Student: This site on a MOSC domain-containing protein mixes acidic side chains, an arginine, exposed strands and small nonpolar patches. How does a nanobody match such varied chemistry?

The target is: MALNPDSPLGKLMATLPQTGQVTWIGVRPARDVAMLEVDAAQATTGIGLVGDRYKGGSGKRGITLLQAEHLPVIAALAGQAALAPATLRRNLVVVGIPLIALKGRRFRIGEVELEGTDPCDPCSRMEEALGPGGYNAMRGHGGLCARILRGGVLRIGDTVQAL

The starting nanobody, numbered sequentially rather than by an antibody scheme, is: QLQLQESGPGLVKPSETLSLTCTVSGGSTKYDLALVGWIRQPPGKGLEWIGHIFGNGNPFYNPSLENRVTISVDTSKNQFSLKLSSVTAADTAVYYCARMQYGGYNEVGFRVRGQGTLVTVSS

Predicted structure:
Amino acid sequence: MALNPDSPLGKLMATLPQTGQVTWIGVRPARDVAMLEVDAAQATTGIGLVGDRYKGGSGKRGITLLQAEHLPVIAALAGQAALAPATLRRNLVVVGIPLIALKGRRFRIGEVELEGTDPCDPCSRMEEALGPGGYNAMRGHGGLCARILRGGVLRIGDTVQAL
Amino acid sequence: QLQLQESGPGLVKPSETLSLTCTVSGGSTKYDLALVGWIRQPPGKGLEWIGHIFGNGNPFYNPSLENRVTISVDTSKNQFSLKLSSVTAADTAVYYCARMQYGGYNEVGFRVRGQGTLVTVSS
Repeated sequence: MALNPDSPLGKLMATLPQTGQVTWIGVRPARDVAMLEVDAAQATTGIGLVGDRYKGGSGKRGITLLQAEHLPVIAALAGQAALAPATLRRNLVVVGIPLIALKGRRFRIGEVELEGTDPCDPCSRMEEALGPGGYNAMRGHGGLCARILRGGVLRIGDTVQAL
Repeated sequence: QLQLQESGPGLVKPSETLSLTCTVSGGSTKYDLALVGWIRQPPGKGLEWIGHIFGNGNPFYNPSLENRVTISVDTSKNQFSLKLSSVTAADTAVYYCARMQYGGYNEVGFRVRGQGTLVTVSS
């Protein structure tokens, strides 16, 4: 259901004064291979990250982002003391900006421009990675998928900002 | 292979500023300073995180030290530094520079650490 952007709820959802920061970057070199943690990654317009396995189609999932603040939430719900970012197989961990508010919006990470597309729902393999109930522990906290509108280099420490 | 080496005075007087430099070598020069920081180990105690800094200059400090600590990077020399002001005997420790790594939301550890340098605060 589309909201009227001039409605009170529409104005609330559009209010996003926060800026975020990238704290972690990973790529998936192949199917069923552990994520490779990197200090920087090249984002290719309309495609994805160099070194990440190919994703076909529209590019709507070209980059996947995880809300850093959700890591302890997912860990707690999965009955674990802590959770390494690589376990969740998202490309970027971002702190300090609510990623859900970037859905359908253009935003910038350093020099790279993106558009938030869909929530990144966990797949069934997350049950294996997080144990019984792990899929549901991550559900609703799986982060945001994004399309790359203008490529460039993503770096640890880059500022994340709505446009 | 990335290598880190601490340098600076081993003796500092109370109330003065402790100043250390870390020289980074042997790695990829473009991103060697992407996330670097300082940790210390007081005699007979565990490791204590002092702070870290991203390559873009954005620092994060241990709240117990944040009003006394400054961490800076110098990309032209592939170095980063620690300044800790108003020192007391409680600041006597082995100080290590490190290439840091986030392991979770606020869980910061290190990938590579220097050998450490003892700094004694004494009159």

Tutor: We can compare a series of variants, each with the running best. All structures and effects here come from computed models of the complex, and none is measured.

Student: What does F60L do in the binder's CDR2?

Tutor: It is expected to hurt badly. F60 rests against target Q21, and with leucine the binder cannot be placed reliably. That contact alone does not explain so large an effect.

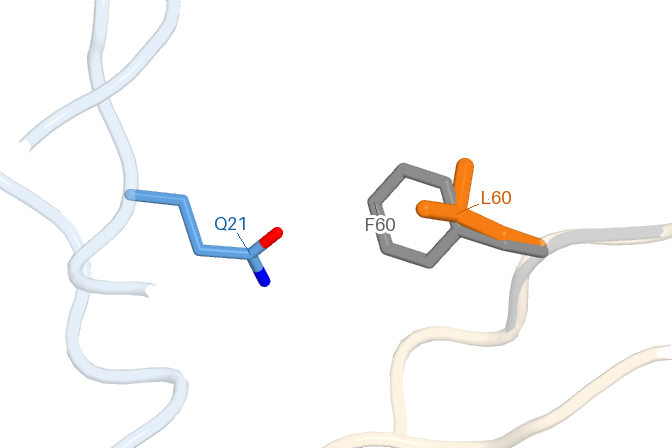
F60L is overlaid on the earlier pose near target Q21, with the old side chain gray, the new one orange and target residues blue. Each close-up shows one of several predicted models, with close polar atoms joined by dashes; some don't hold up in repeat predictions, and the text doesn't count them.

Student: And F60D together with Y31L in CDR1?

Tutor: Predicted affinity is lower. Y31 lies against target D39 and A40, and F60 against Q21. Both rings go at once and the new pose is uncertain, so neither change can be singled out.

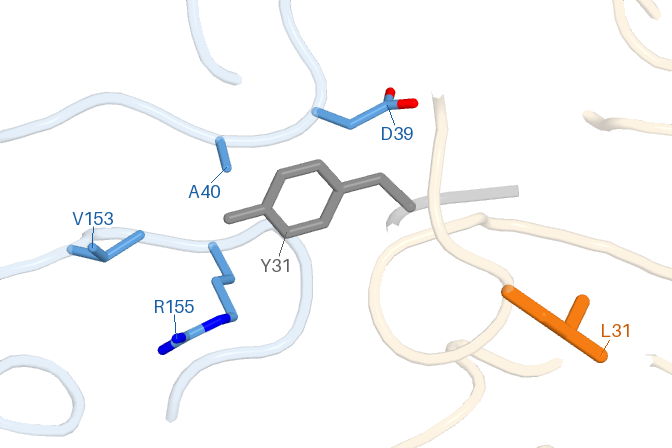
Y31L is overlaid on the earlier pose beside target D39, A40, V153 and R155.

Student: What about G55D in CDR2?

Tutor: This is expected to help, and it joins the running best. Glycine has no steady contact, whereas aspartate forms a salt bridge with target R155. The charge pair plausibly outweighs the loss of two contacts elsewhere, binder A34 with target D39 and binder Q101 with target E37.

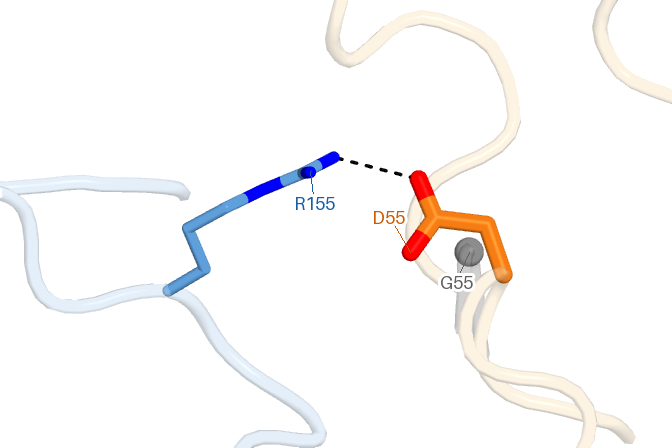
G55D is shown with target R155.

Student: How does N58G fare in the same loop?

Tutor: Predicted affinity is much lower. N58 sits against target Q21, and the glycine variant has no dependable pose. Removing the side chain may cost that contact and loosen the loop.

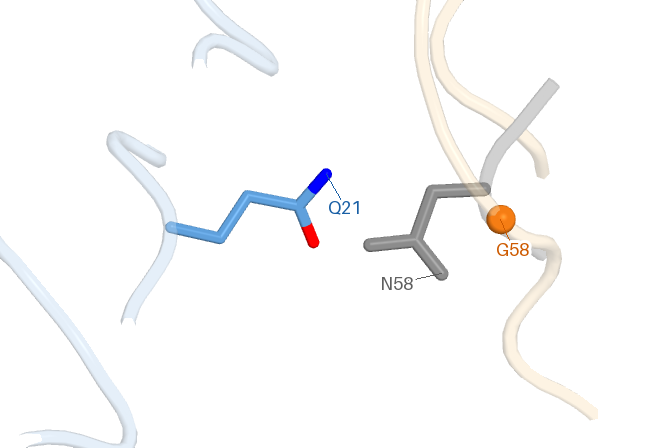
N58G is overlaid on the earlier pose near target Q21.

Student: Suppose N56T in CDR2 comes with G104S in CDR3.

Tutor: The pair is expected to reduce affinity sharply. N56 hydrogen-bonds to the backbone of target G157, while G104 grazes target L71, L83 and P85. The variant's placement is unclear, and either change could be responsible.

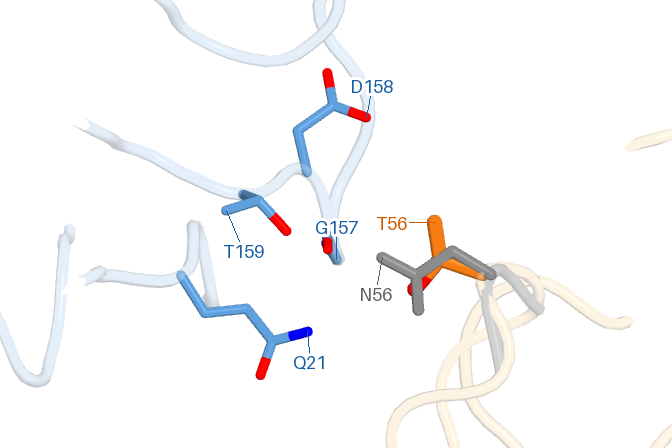
N56T is overlaid on the earlier pose by target Q21, G157, D158 and T159.

Student: And N56L with R111E in CDR3?

Tutor: These are also expected to hurt greatly, leaving no trustworthy pose. Leucine's side chain cannot make the hydrogen bond to target G157. R111 forms salt bridges with target E37 and D39, which glutamate would probably repel, though the two effects cannot be separated.

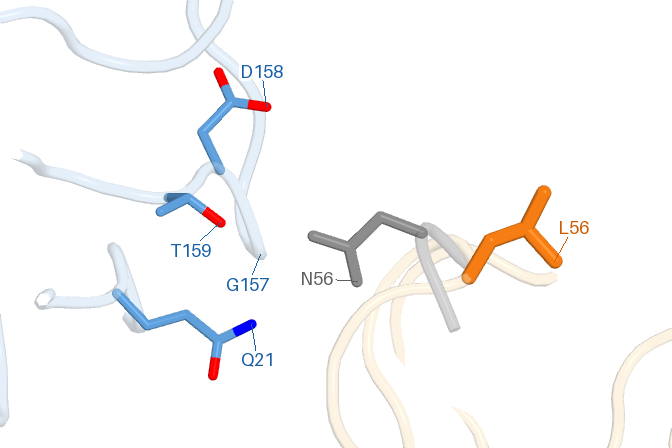
N56L is overlaid on the earlier pose by target Q21, G157, D158 and T159.

Student: What happens with G103I in CDR3?

Tutor: Predicted affinity is higher, so I103 is carried forward with D55. Like glycine, isoleucine only brushes target L83, A84 and P85, while binder A34 regains its contact with target D39. The branched side chain may steady the loop, but the local contacts do not explain the gain.

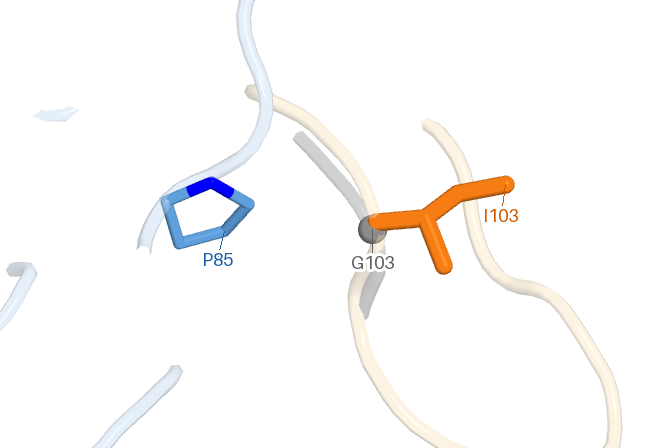
G103I is shown with target P85.

Student: And next door, G104N?

Tutor: That is expected to reduce affinity. Glycine's faint contacts with target L71, L83 and P85 become equally faint ones with A82, L83 and P85. Perhaps the loop needs glycine's small size or backbone freedom here.

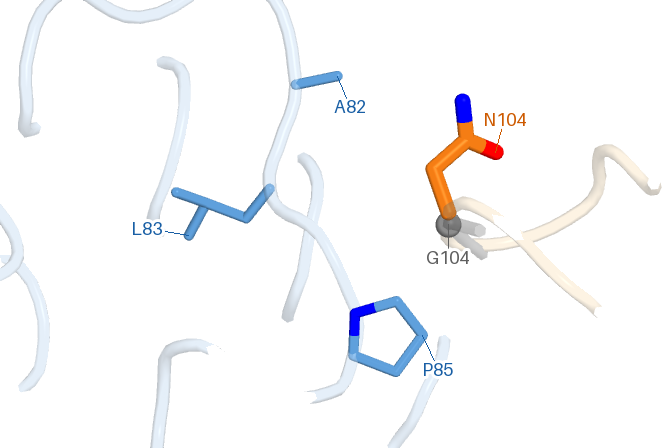
G104N is shown with target A82, L83 and P85.

Student: What about F60S combined with Q101R in CDR3?

Tutor: Together they are expected to enhance affinity, and both enter the running best. Q101 hardly reaches target E37, but the longer, positive arginine forms a salt bridge with it. S60 gives up the contact with target Q21. The bridge is the likelier source of the gain, although this variant does not isolate it.

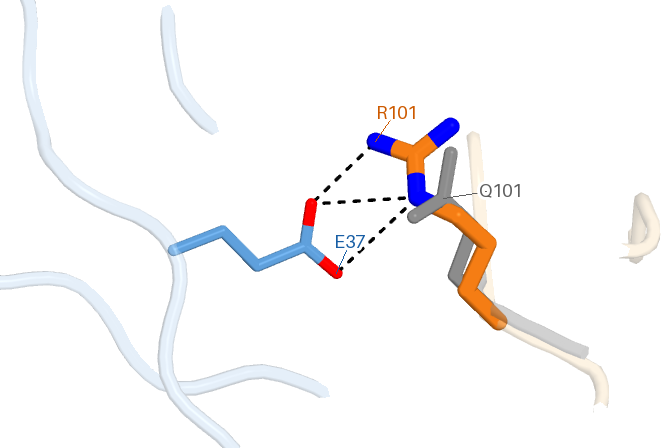
Q101R is shown with target E37.

Student: What does N58S do?

Tutor: Predicted affinity is essentially unchanged, so N58 stays. In this running best, asparagine only skims target Q21, G157 and T159, whereas serine hydrogen-bonds to Q21. A new hydrogen bond need not bring a gain, possibly because it replaces bonds to water.

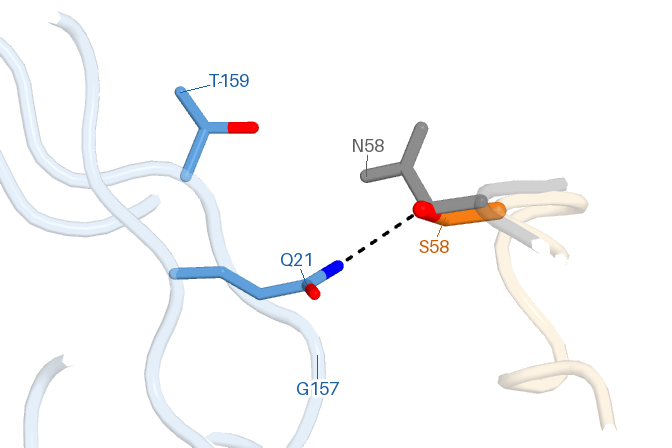
N58S is shown with target Q21, G157 and T159.

Student: How about Y102H in CDR3?

Tutor: It is expected to hurt. Either ring lies against target T23, but with histidine, binder F54 loses its own contact with T23. The larger tyrosine may help hold the two loops together around that threonine.

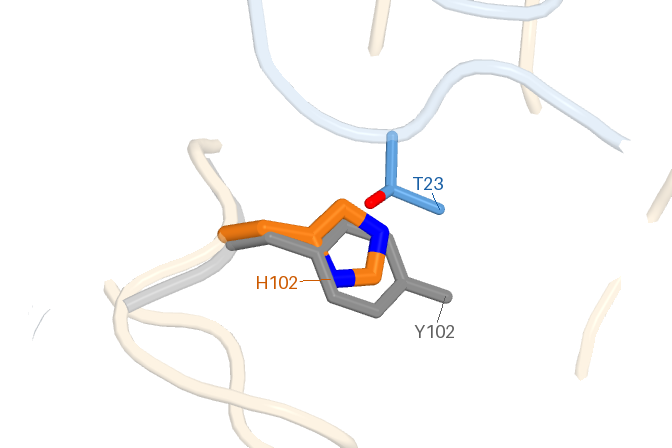
Y102H is shown with target T23.

Student: And Y105V, further along that loop?

Tutor: Predicted affinity is lower. Tyrosine spans target A68, E69 and P72, all helical, and V95 on a strand. Valine keeps only A68 and P72, so it seems too short to cover this patch.

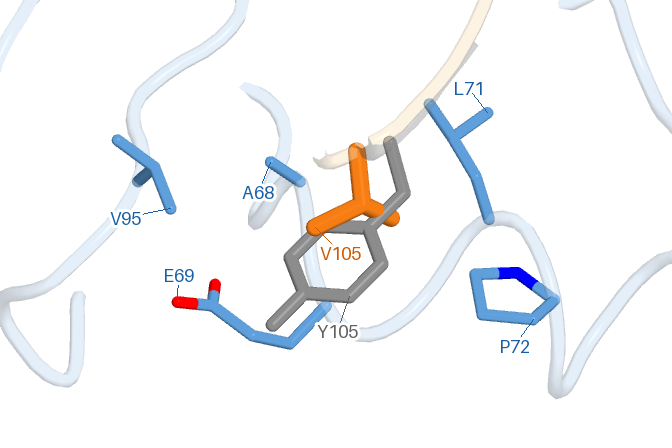
Y105V is shown with target A68, E69, L71, P72 and V95.

Student: What if Y31D accompanies G104I?

Tutor: That combination is expected to reduce affinity greatly, and no reliable pose emerges. Y31 now lies against target D39, A40 and R155, so aspartate would remove a broad ring and put negative charge near D39. Isoleucine might crowd target L71, L83 and P85. Either could account for the loss.

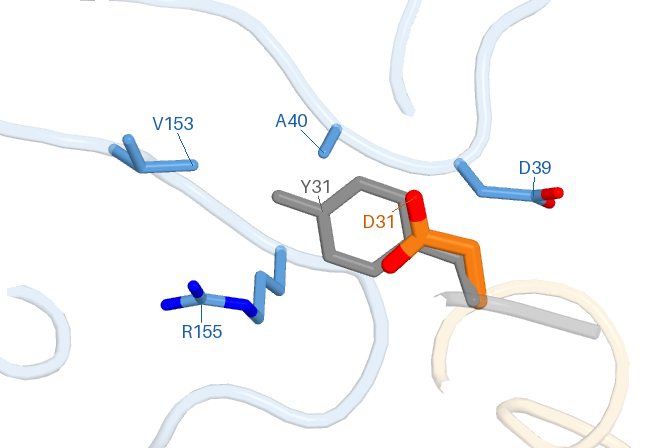
Y31D is overlaid on the earlier pose beside target D39, A40, V153 and R155.

Student: What does R101F do?

Tutor: Predicted affinity is far lower. The salt bridge with target E37 disappears, and phenylalanine makes only glancing contact there. This single change suggests that position 101 contributes through charge, which bulk cannot replace.

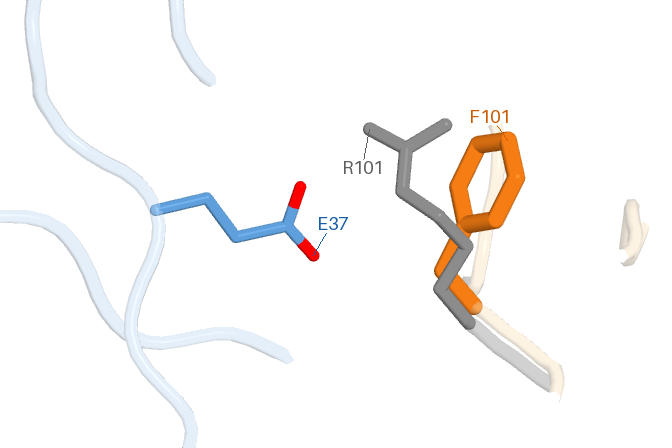
R101F is shown with target E37.

Student: And G104V by itself?

Tutor: It is expected to hurt severely. Glycine lightly touches target L71, L83 and P85, whereas with valine the binder has no convincing placement. Taken with G104N, this suggests the position tolerates side chains poorly, whether polar or nonpolar.

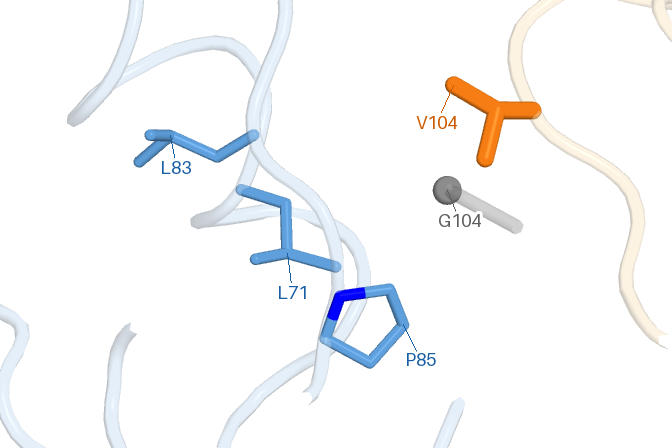
G104V is overlaid on the earlier pose near target L71, L83 and P85.

Student: How does A34G in CDR1 fare?

Tutor: This change is expected to reduce affinity. A34 now sits against target I156, which glycine scarcely reaches. Binder Y31 also loses target D39, and binder Y105 loses target V95, so one methyl group may help seat the wider interface.

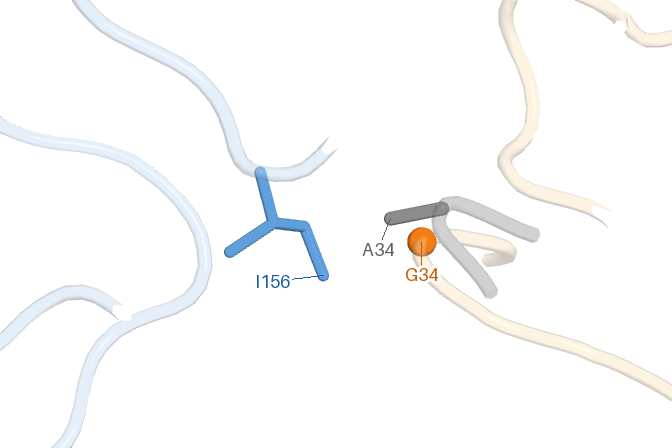
A34G is shown with target I156.

Student: What about F54Q in CDR2 with Y102H?

Tutor: Predicted affinity is much lower, and the pose is uncertain. F54 covers target Q21, T23, I156 and G157, and Y102 shares T23. Y102H alone does less predicted harm, so trading the phenyl ring for a polar amide probably adds to the damage.

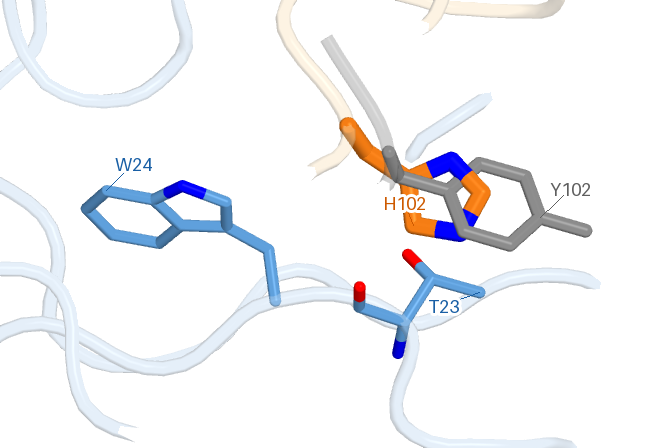
Y102H is shown with target T23 and W24.

Student: And N56S?

Tutor: It is expected to make little difference, and N56 stays. The hydrogen bond to the backbone of target G157 gives way to light contact with Q21 and G157. That bond therefore looks dispensable, and its loss alone is unlikely to explain the paired variants containing N56T or N56L.

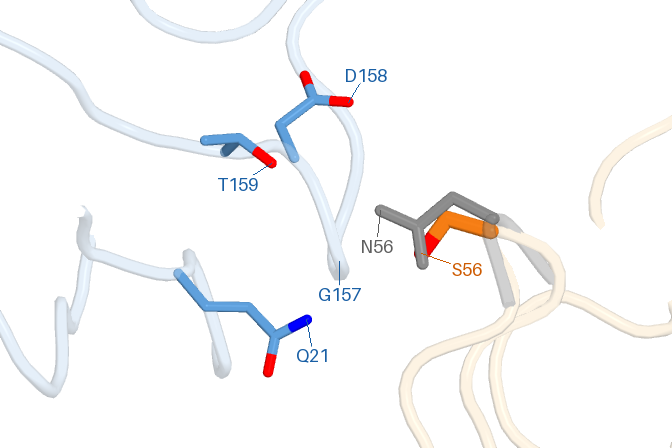
N56S is shown with target Q21, G157, D158 and T159.

Student: Which design comes out best overall?

Tutor: The one carrying G55D, F60S, Q101R and G103I. Its predicted affinity is far higher than the starting design's, and its interface is modelled with confidence.

Its sequence is: QLQLQESGPGLVKPSETLSLTCTVSGGSTKYDLALVGWIRQPPGKGLEWIGHIFDNGNPSYNPSLENRVTISVDTSKNQFSLKLSSVTAADTAVYYCARMRYIGYNEVGFRVRGQGTLVTVSS

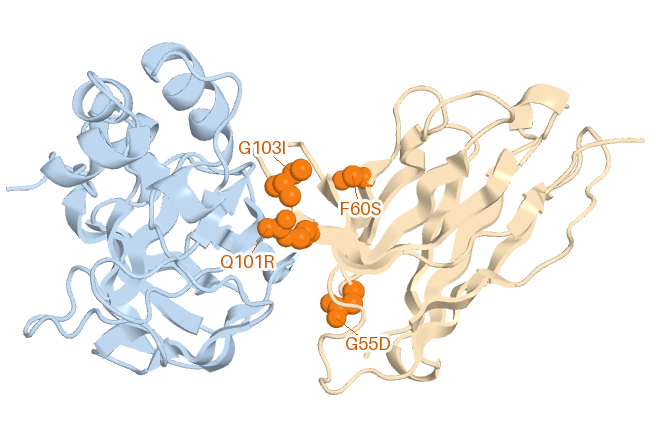
The whole complex shows the target in pale blue and the binder in pale orange, with side chains that differ from the start as orange spheres.

Student: So what does this target want from a binder?

Tutor: The predictions favor positive charge facing its acidic residues: binder R101 pairs with target E37, and binder R99 and R111 with target D39. They also favor aromatic rings, with binder F54 and Y102 around target T23, Y105 across the helical patch and Y31 by target D39, A40 and R155, though Y31 and F54 change only in pairs. Binder A34 supplies a methyl group against target I156.

On the binder, aspartate at 55 and isoleucine at 103 are preferred to glycine, although the D55 salt bridge is not among the final design's steady contacts. Positions 56 and 58 accept asparagine or serine. The predictions argue against glycine at 34 or 58, leucine at 60, smaller residues in place of Y102 or Y105, loss of the positive charge facing target E37, and a side chain at binder position 104.